The target is the Tir chaperone protein CesT from Pseudovibrio, possibly a single domain of it.

Target sequence: MSNFQTAANEFLESIDLSPMLEDDLDGELVLEINQNFSLVFGFDQTTETCVLRILFNDLPTDTRVLTELLQNSNTLDVAGYNLTFGLEVAHSSAYGEIRIPDSDIDVTHLKQVFPVFLQVSEWYAEVKAGAAPELSGQDHPKMWM

Starting minibinder, 63 residues: RRRRIDLVIYVPDAANGGRYRPVRRLRYDGPDPRRARVSGDVSPARRRRAALKLLPYLLRYLR

Backbone model:
């Protein structure tokens, strides 16, 4: 059993769900929001790495938007791990991603990443609307205070 | 200014080849967070607690 699976099930319990991830799937927790973007918390067994993503339902082609993604990639750490941005062309998605070794992850990482990814979703919406907002980690109250 | 939130939580379903299975849905049509509806196979007490735990973050960061 991966540390990811323990952390993900503890996160589910913290929002009053029973543990749902089964050992043989050792897979993903997906939170789809407003049919607009998804948070995907997953485990890559090959690299033994937790891959935490925010996935957007669009592939930007505007050079200004692409520049904002590149300029903000690797500029923010969440729980000590770097946030990067990328494009998944085959699925027409832009994404933000944090990678955490399975040996390091626990439920507090998921609780810290969740509100940050919500902030990233708002930041991305403002970028698409033509703004150049600052993406910073200063506004991250702990989930479940 | 009605904010709508529709959150669906999925997990993998081993019995269905790893296809995702929805396990909870939170719907909020505003303006009162206490009137948000949670569906899924959970008790009424858990539904209310889940909504009260999730909505502050969703409303704070989703505009």
């Amino acid at each position: 059993m991966s540390n990811f699976q323990t952390a993900a099930n503890e996160f589910l319990e913290s929002i009053d769900l029973s543990p749902m991830l089964e050992d043989d799937l050792d897979g993903e927790l997906v939170l789809e929001i407003n049919q607009n973007f998804s948070l995907v918390f997953g485990f890559d067994q090959t690299t033994e790495t937790c891959v935490l993503r925010i996935l957007f339902n669009d592939l930007p082609t505007d050079t200004r938007v692409l520049t904002e993604l590149l300029q903000n990639s690797n500029t923010l750490d969440v729980a000590g791990y770097n946030l990067t941005f990328g494009l998944e062309v085959a699925h027409s998605s832009a994404y933000g991603e944090i990678r955490i070794p399975d040996s390091d992850i626990d439920v507090t990482h998921l609780k810290q990443v969740f509100p940050v990814f919500l902030q990233v979703s708002e930041w991305y919406a403002e970028v698409k609307a033509g703004a150049a907002p600052e993406l910073s980690g200063q506004d991250h109250p702990k989930m479940w205070m | 200014r009605r904010r709508r939130i529709d959150l669906v939580i999925y997990v993998p379903d081993a019995a269905n080849g790893g296809r995702y299975r929805p396990v909870r849905r939170l719907r909020y049509d505003g303006p009162d967070p206490r009137r948000a509806r949670v569906s899924g196979d959970v008790s009424p007490a858990r539904r209310r607690r889940a909504a009260l735990k999730l909505l502050p973050y969703l409303l704070r960061y989703l505009r």

The site has two parts. The target's strand from V30 to E32, with N34 just beyond, pairs with the binder's first strand. Beside it, the binder's helix covers a hydrophobic patch formed by target I15, F114, P115 and L118, flanked by the acidic D16 and E122.

All structures and binding outcomes here are computed predictions, and none comes from an experiment. Each step modifies the running best, and its substitutions carry forward only where stated.

## Step 1: D6P

Binder D6, in the first strand, hydrogen-bonds through its backbone to target N34. Proline here is predicted to diminish binding sharply, and no reliable complex emerges. Proline lacks an amide hydrogen and restricts the backbone, so it probably disrupts strand pairing.

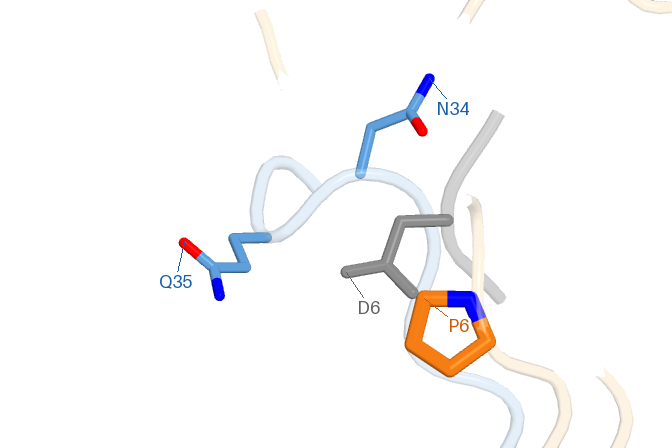
D6P overlaid on the earlier pose near target N34 and Q35, with the old side chain gray, the new one orange and target residues blue. Only one of the repeated predictions is pictured each time, with dashes for its possible hydrogen bonds; the text counts only contacts that most of the models share.

## Step 2: V8R + P12D + R63A

In the first strand, V8 pairs with target E32 and P12 rests on E28, while the binder's terminal R63 contacts E122. The combination comes out behind in the prediction. R8 keeps the pairing, A63 lets go of E122, and D12 gains a backbone hydrogen bond to E28 but brings two negative charges together. Repulsion or the lost terminal contact could be responsible.

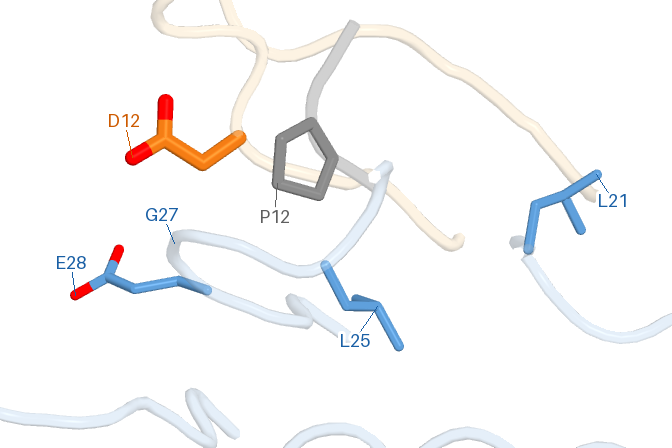
P12D beside target G27 and E28.

## Step 3: R49N

R49, on the binder's helix, forms a salt bridge with target D16. With asparagine, predicted binding is essentially unchanged. N49 still touches D16, and binder R63 picks up a salt bridge to E122, so the original bridge seems dispensable or readily offset.

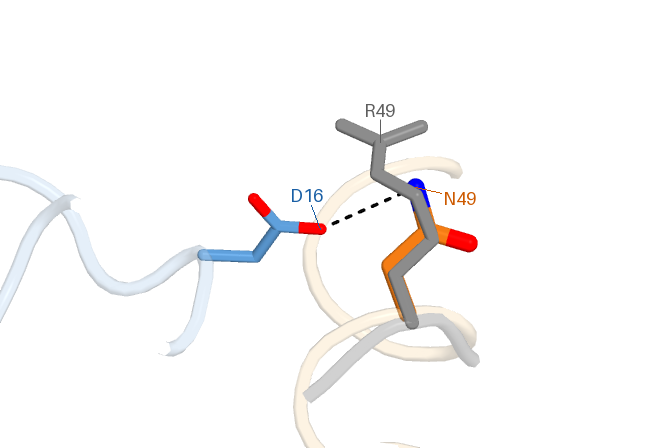
R49N beside target D16.

## Step 4: I5Q

I5, in the first strand, only grazes target N34. Glutamine comes out far behind in the prediction, with no dependable placement of the binder. The interface contacts do not explain this, though isoleucine may support the binder's own strand or fold.

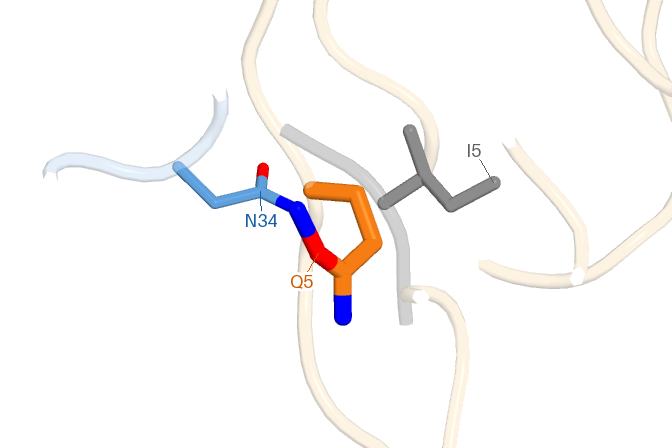
I5Q near target N34.

## Step 5: R49L + R63M

These binder arginines meet opposite edges of the site, R49 at target D16 and R63 at E122. Replacing both is predicted to diminish binding. L49 touches D16 without a salt bridge, and M63 hardly reaches E122. Since step 3 tolerates losing that bridge, suspicion falls on position 63, although leucine at 49 may have its own cost.

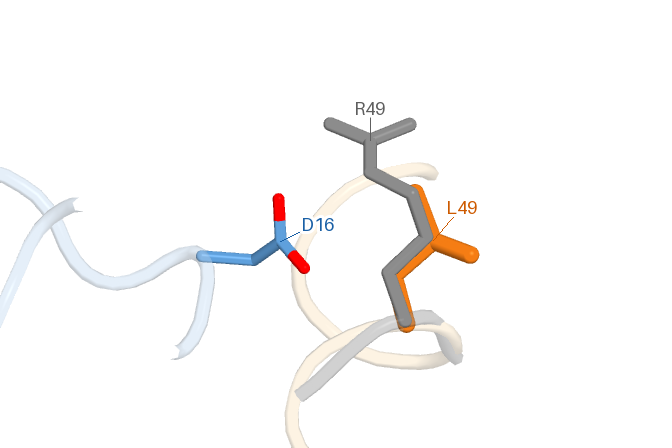
R49L beside target D16.

## Step 6: A50E

A50, on the helix, lies against target D16. Glutamate comes out about level in the prediction. E50 also reaches L17, while binder P12 and Y61 lose contacts elsewhere. The position appears to have room for a longer side chain without profiting from this one.

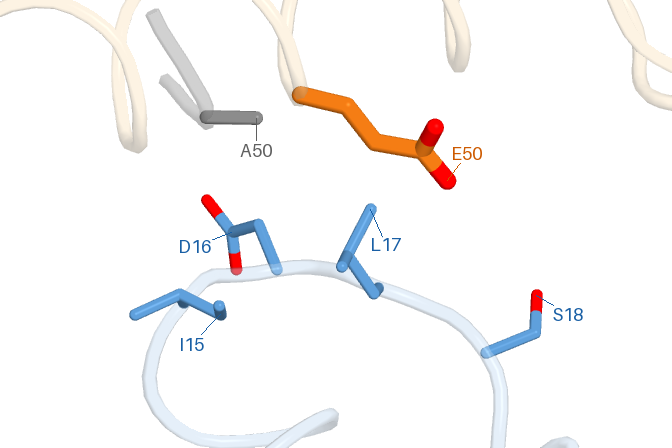
A50E with target I15, D16, L17 and S18.

## Step 7: Y10F + V11F + R60E

In the first strand, Y10 pairs with target V30 and hydrogen-bonds to E32, and V11 touches M20. On the helix, R60 lies against target P141. Together the substitutions are predicted to diminish binding greatly, leaving no trustworthy pose. Extra bulk at 11 might disturb the strand, but the three effects cannot be separated.

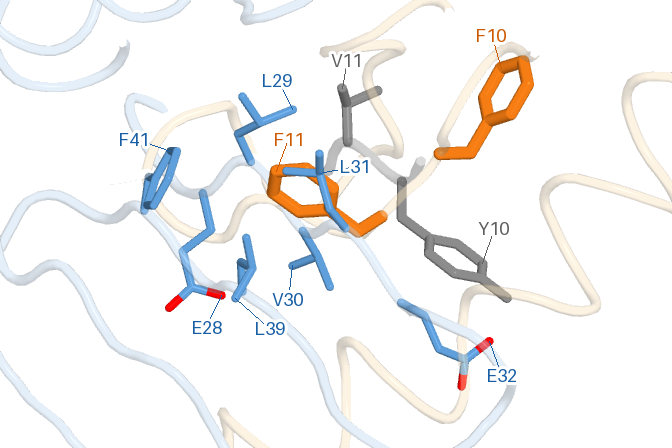
Y10F + V11F overlaid on the earlier pose, along target E28 to E32.

## Step 8: Y20E + R63L

Y20, in the second strand, covers target E28 and V30 and hydrogen-bonds to E28, while terminal R63 contacts E122. This pair falls far behind in the prediction, and the binder cannot be placed with confidence. Swapping an aromatic ring for a negative charge beside E28 is a plausible cause, perhaps compounded by losing R63.

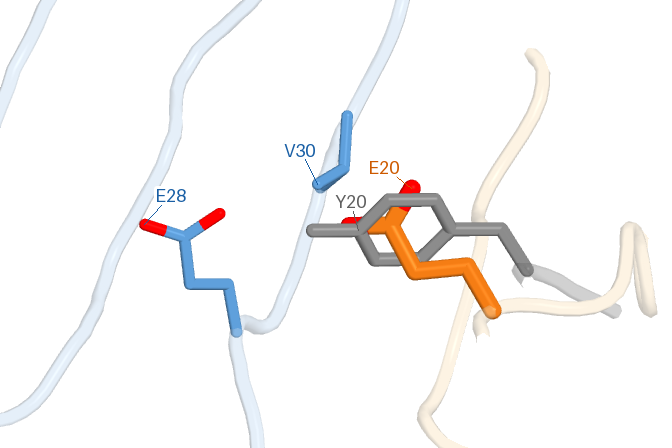
Y20E near target E28 and V30.

## Step 9: D6T

Binder D6 holds target N34 through backbone hydrogen bonds. Threonine is predicted to diminish binding. T6 keeps those bonds and adds another to the N34 backbone, while binder Y61 loses its bond to D139. The local contacts offer no explanation, though aspartate's charge may matter in this arginine-rich binder.

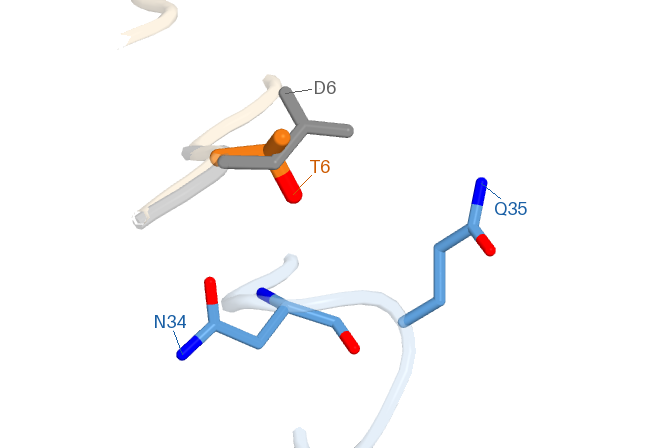
D6T beside target N34 and Q35.

## Step 10: V11F + K53I

Strand residue V11 touches target M20. Helix residue K53 bonds to the backbone of target S14, lies on I15 and forms a salt bridge with D16. The variant comes out behind in the prediction. F11 reaches L12 and L29 as well as M20, but I53 retains only I15. Losing lysine's polar interactions may outweigh the added packing, or the ring itself may fit poorly.

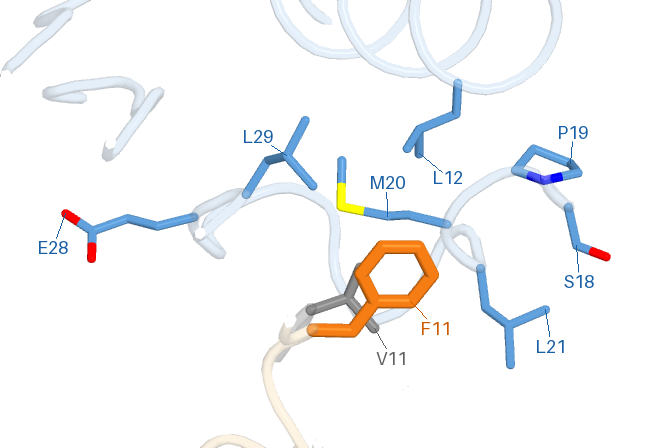
V11F among target L12, M20 and L29.

## Step 11: S43P

S43 sits in the loop before the binder's helix and has no lasting contact with the target. Proline is predicted to boost binding, and it joins the running best. P43 only brushes target S18, while neighbouring V42 now rests on L17. Proline may stiffen the entry to the helix in a useful shape.

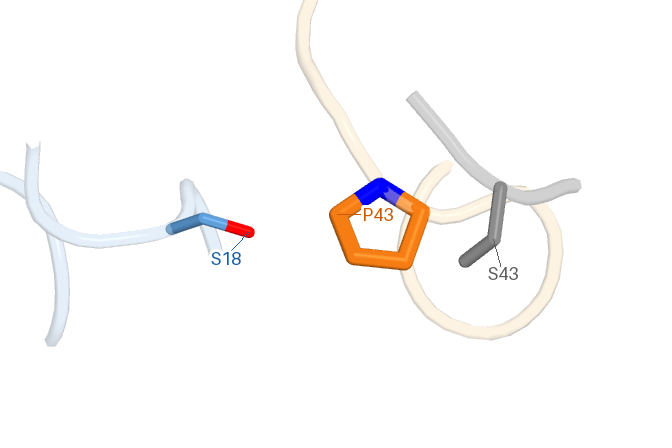
S43P near target S18, with the old binder overlaid on the new pose.

## Step 12: L54F

L54, on the helix, sits against target I15 and F114. Phenylalanine comes out behind in the prediction. It reaches the same partners, but binder A50 loses L17 and L58 loses L118, suggesting that the larger ring props the helix away from the surface.

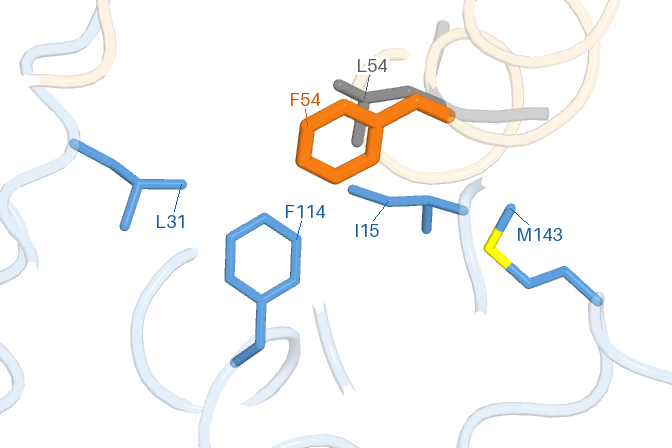
L54F among target I15, L31 and F114.

## Step 13: D6R

Binder D6 pairs with target N34 at one end of the shared sheet. Arginine is predicted to diminish binding severely, and no credible pose results. Another positive charge so near the binder's four opening arginines may destabilize the strand, which would fit a preference for aspartate over threonine too.

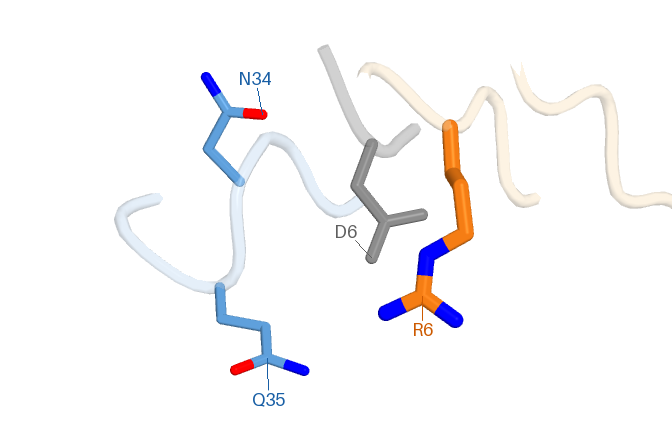
D6R overlaid on the earlier pose near target N34 and Q35.

## Step 14: P12R + K53Y

Strand residue P12 rests on target E28, and helix residue K53 touches I15 and bridges to D16. The prediction puts this pair far behind. R12 merely skims D24 and D26, Y53 keeps only I15, and binder V42 leaves L17. Weakening both halves of the interface at once may explain the size of the drop.

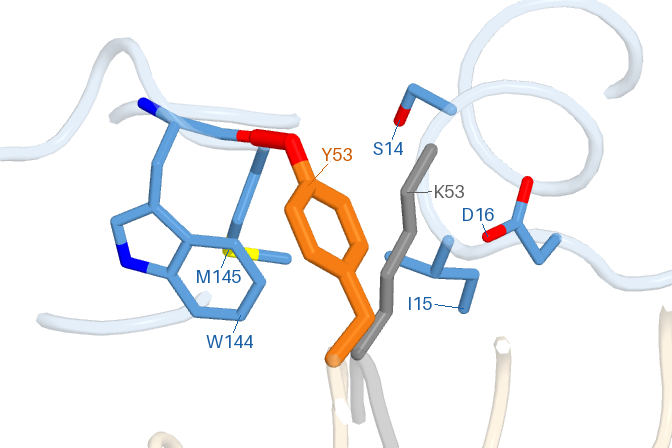
K53Y near target S14, I15 and D16.

## Step 15: Y10F + V11H + R24T

In the first strand, Y10 lies across target V30 and E32, hydrogen-bonding to both, and V11 touches M20 and D24. In the second, binder R24 contacts L17, S18 and M20. The trio comes out ahead in the prediction and becomes the running best.

F10 keeps the pairing and packing without the E32 hydrogen bond, H11 stays on M20, and T24 scarcely meets L17. Binder L7 regains L31, and P12 gains M20 and G27. The first strand may sit better, but no single substitution can take the credit.

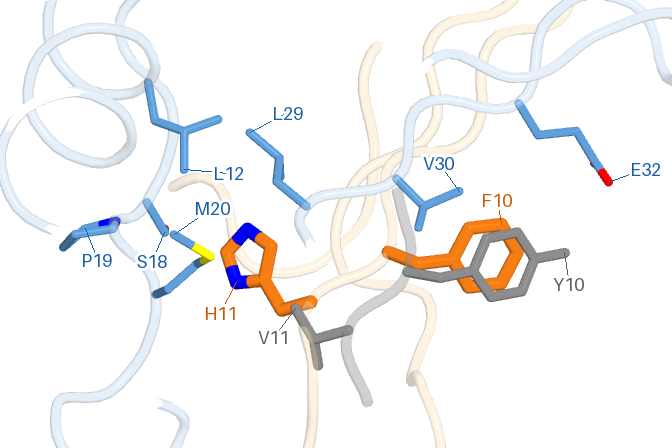
Y10F + V11H with target M20, V30 and E32.

## Step 16: I9Y + H11I

In the first strand, I9 touches target L31 and H11 touches M20. Changing both is predicted to diminish binding. Y9 adds L12, L17, L29 and a bond to the S18 backbone, while I11 shifts to L21. Binder L7, P12 and D41 all lose contacts, so the tyrosine may gain its reach by displacing other parts of the binder.

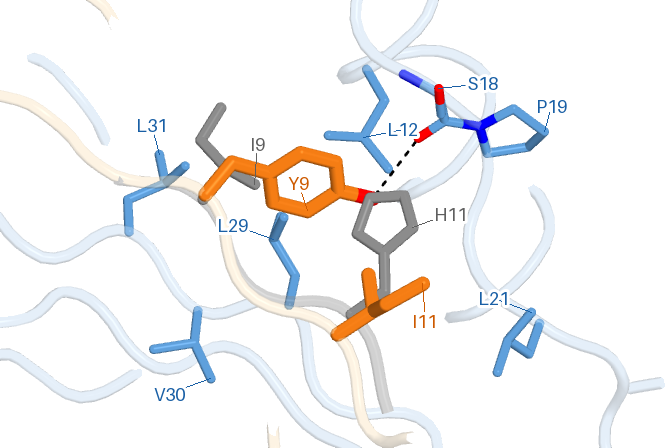
I9Y + H11I among target L12, S18, L21 and L31.

## Step 17: R46S + K53Y + Y57F

On the helix, R46 and K53 both form salt bridges with target D16, and Y57 lies by F114 and P115 while bonding to the W144 backbone. The set comes out behind in the prediction. Much of the packing survives, but both bridges and the hydrogen bonds to S14 and W144 vanish. These polar interactions probably matter collectively.

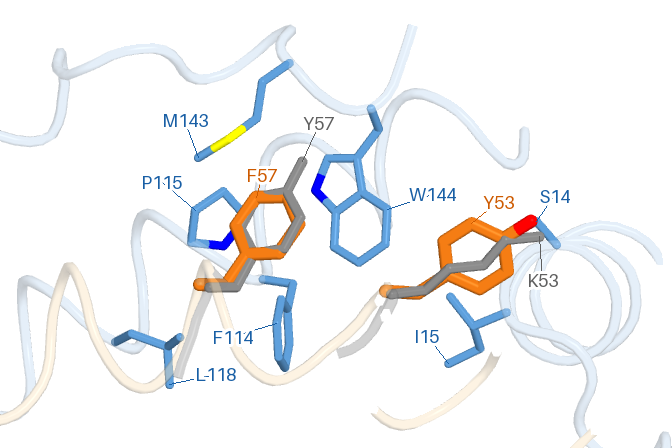
Y57F + K53Y with target I15, F114, P115 and W144.

## Step 18: H11V + T24F

H11, in the first strand, touches target M20, while T24, in the second, makes only glancing contact with L17. This pair is predicted to boost binding and is carried forward. The restored V11 keeps M20, F24 settles against L17, and binder R46 gains hydrogen bonds to the D16 and L17 backbone. Better cover of L17 and valine's preference for strands could both contribute.

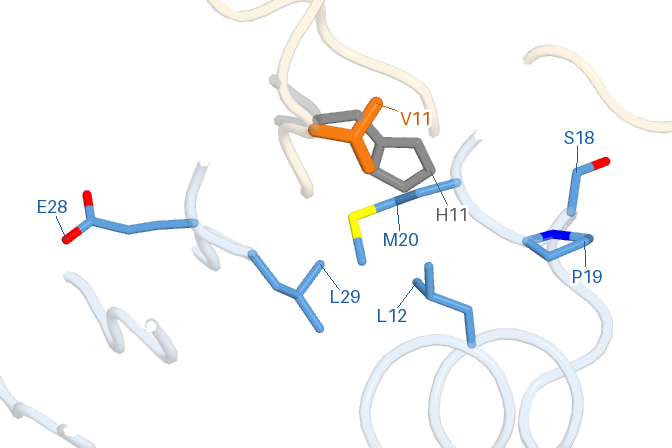
H11V near target L12, M20 and L29.

## Step 19: V42D

V42, in the loop before the helix, rests on target L17. Aspartate leaves predicted binding about the same, so valine stays. D42 keeps L17 and hydrogen-bonds to S18, but binder R4 and R46 lose contacts, which may cancel the gain.

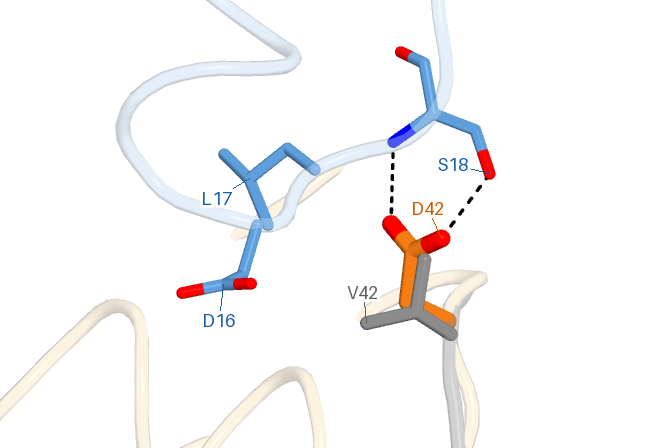
V42D beside target D16, L17 and S18.

## The resulting design

The best design overall comes from step 18. It differs from the start by Y10F + R24F + S43P and comes out far ahead of it in the prediction, with a confidently modelled interface.

Final sequence: RRRRIDLVIFVPDAANGGRYRPVFRLRYDGPDPRRARVSGDVPPARRRRAALKLLPYLLRYLR

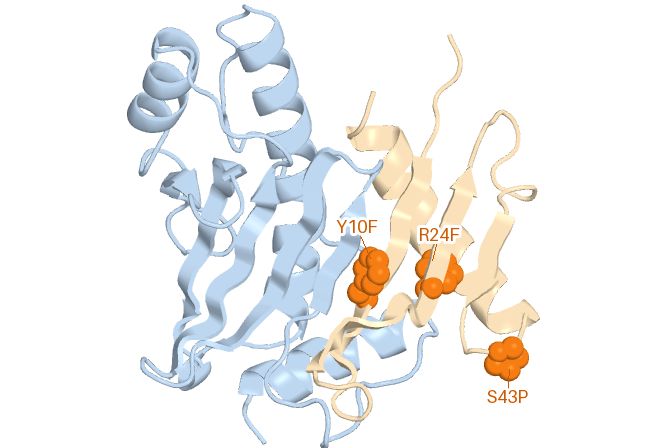
The final complex, with the target pale blue, the binder pale orange and side chains that differ from the start as orange spheres.

The predictions favor a binder strand whose positions 6, 8 and 10 pair with target N34, E32 and V30. Isoleucine at 5 and aspartate at 6 beat every replacement tried. An aromatic ring at 10 covers V30 and E32 without needing a hydroxyl. The favored design also has V11 on target M20, P12 and Y20 on E28, and F24 on L17, though these were tested only in combinations. Proline at 43 helps on its own.

On the helix, the predictions favor leucine at 54 against target I15 and F114, with binder Y57, L58 and Y61 covering the patch around P115 and L118. Positive side chains suit the acidic edges, with R46 and K53 at D16 and R63 at E122, again on evidence from combined substitutions. Binder positions 42, 49 and 50 each tolerate a polar replacement.

The changes to avoid, by these predictions, are proline or arginine at 6, a larger ring at 54 and, less certainly, large aromatics at 9 or 11, acidic residues facing target E28, and loss of the charge at 53. Extra local contacts are a poor guide when they cost contacts elsewhere.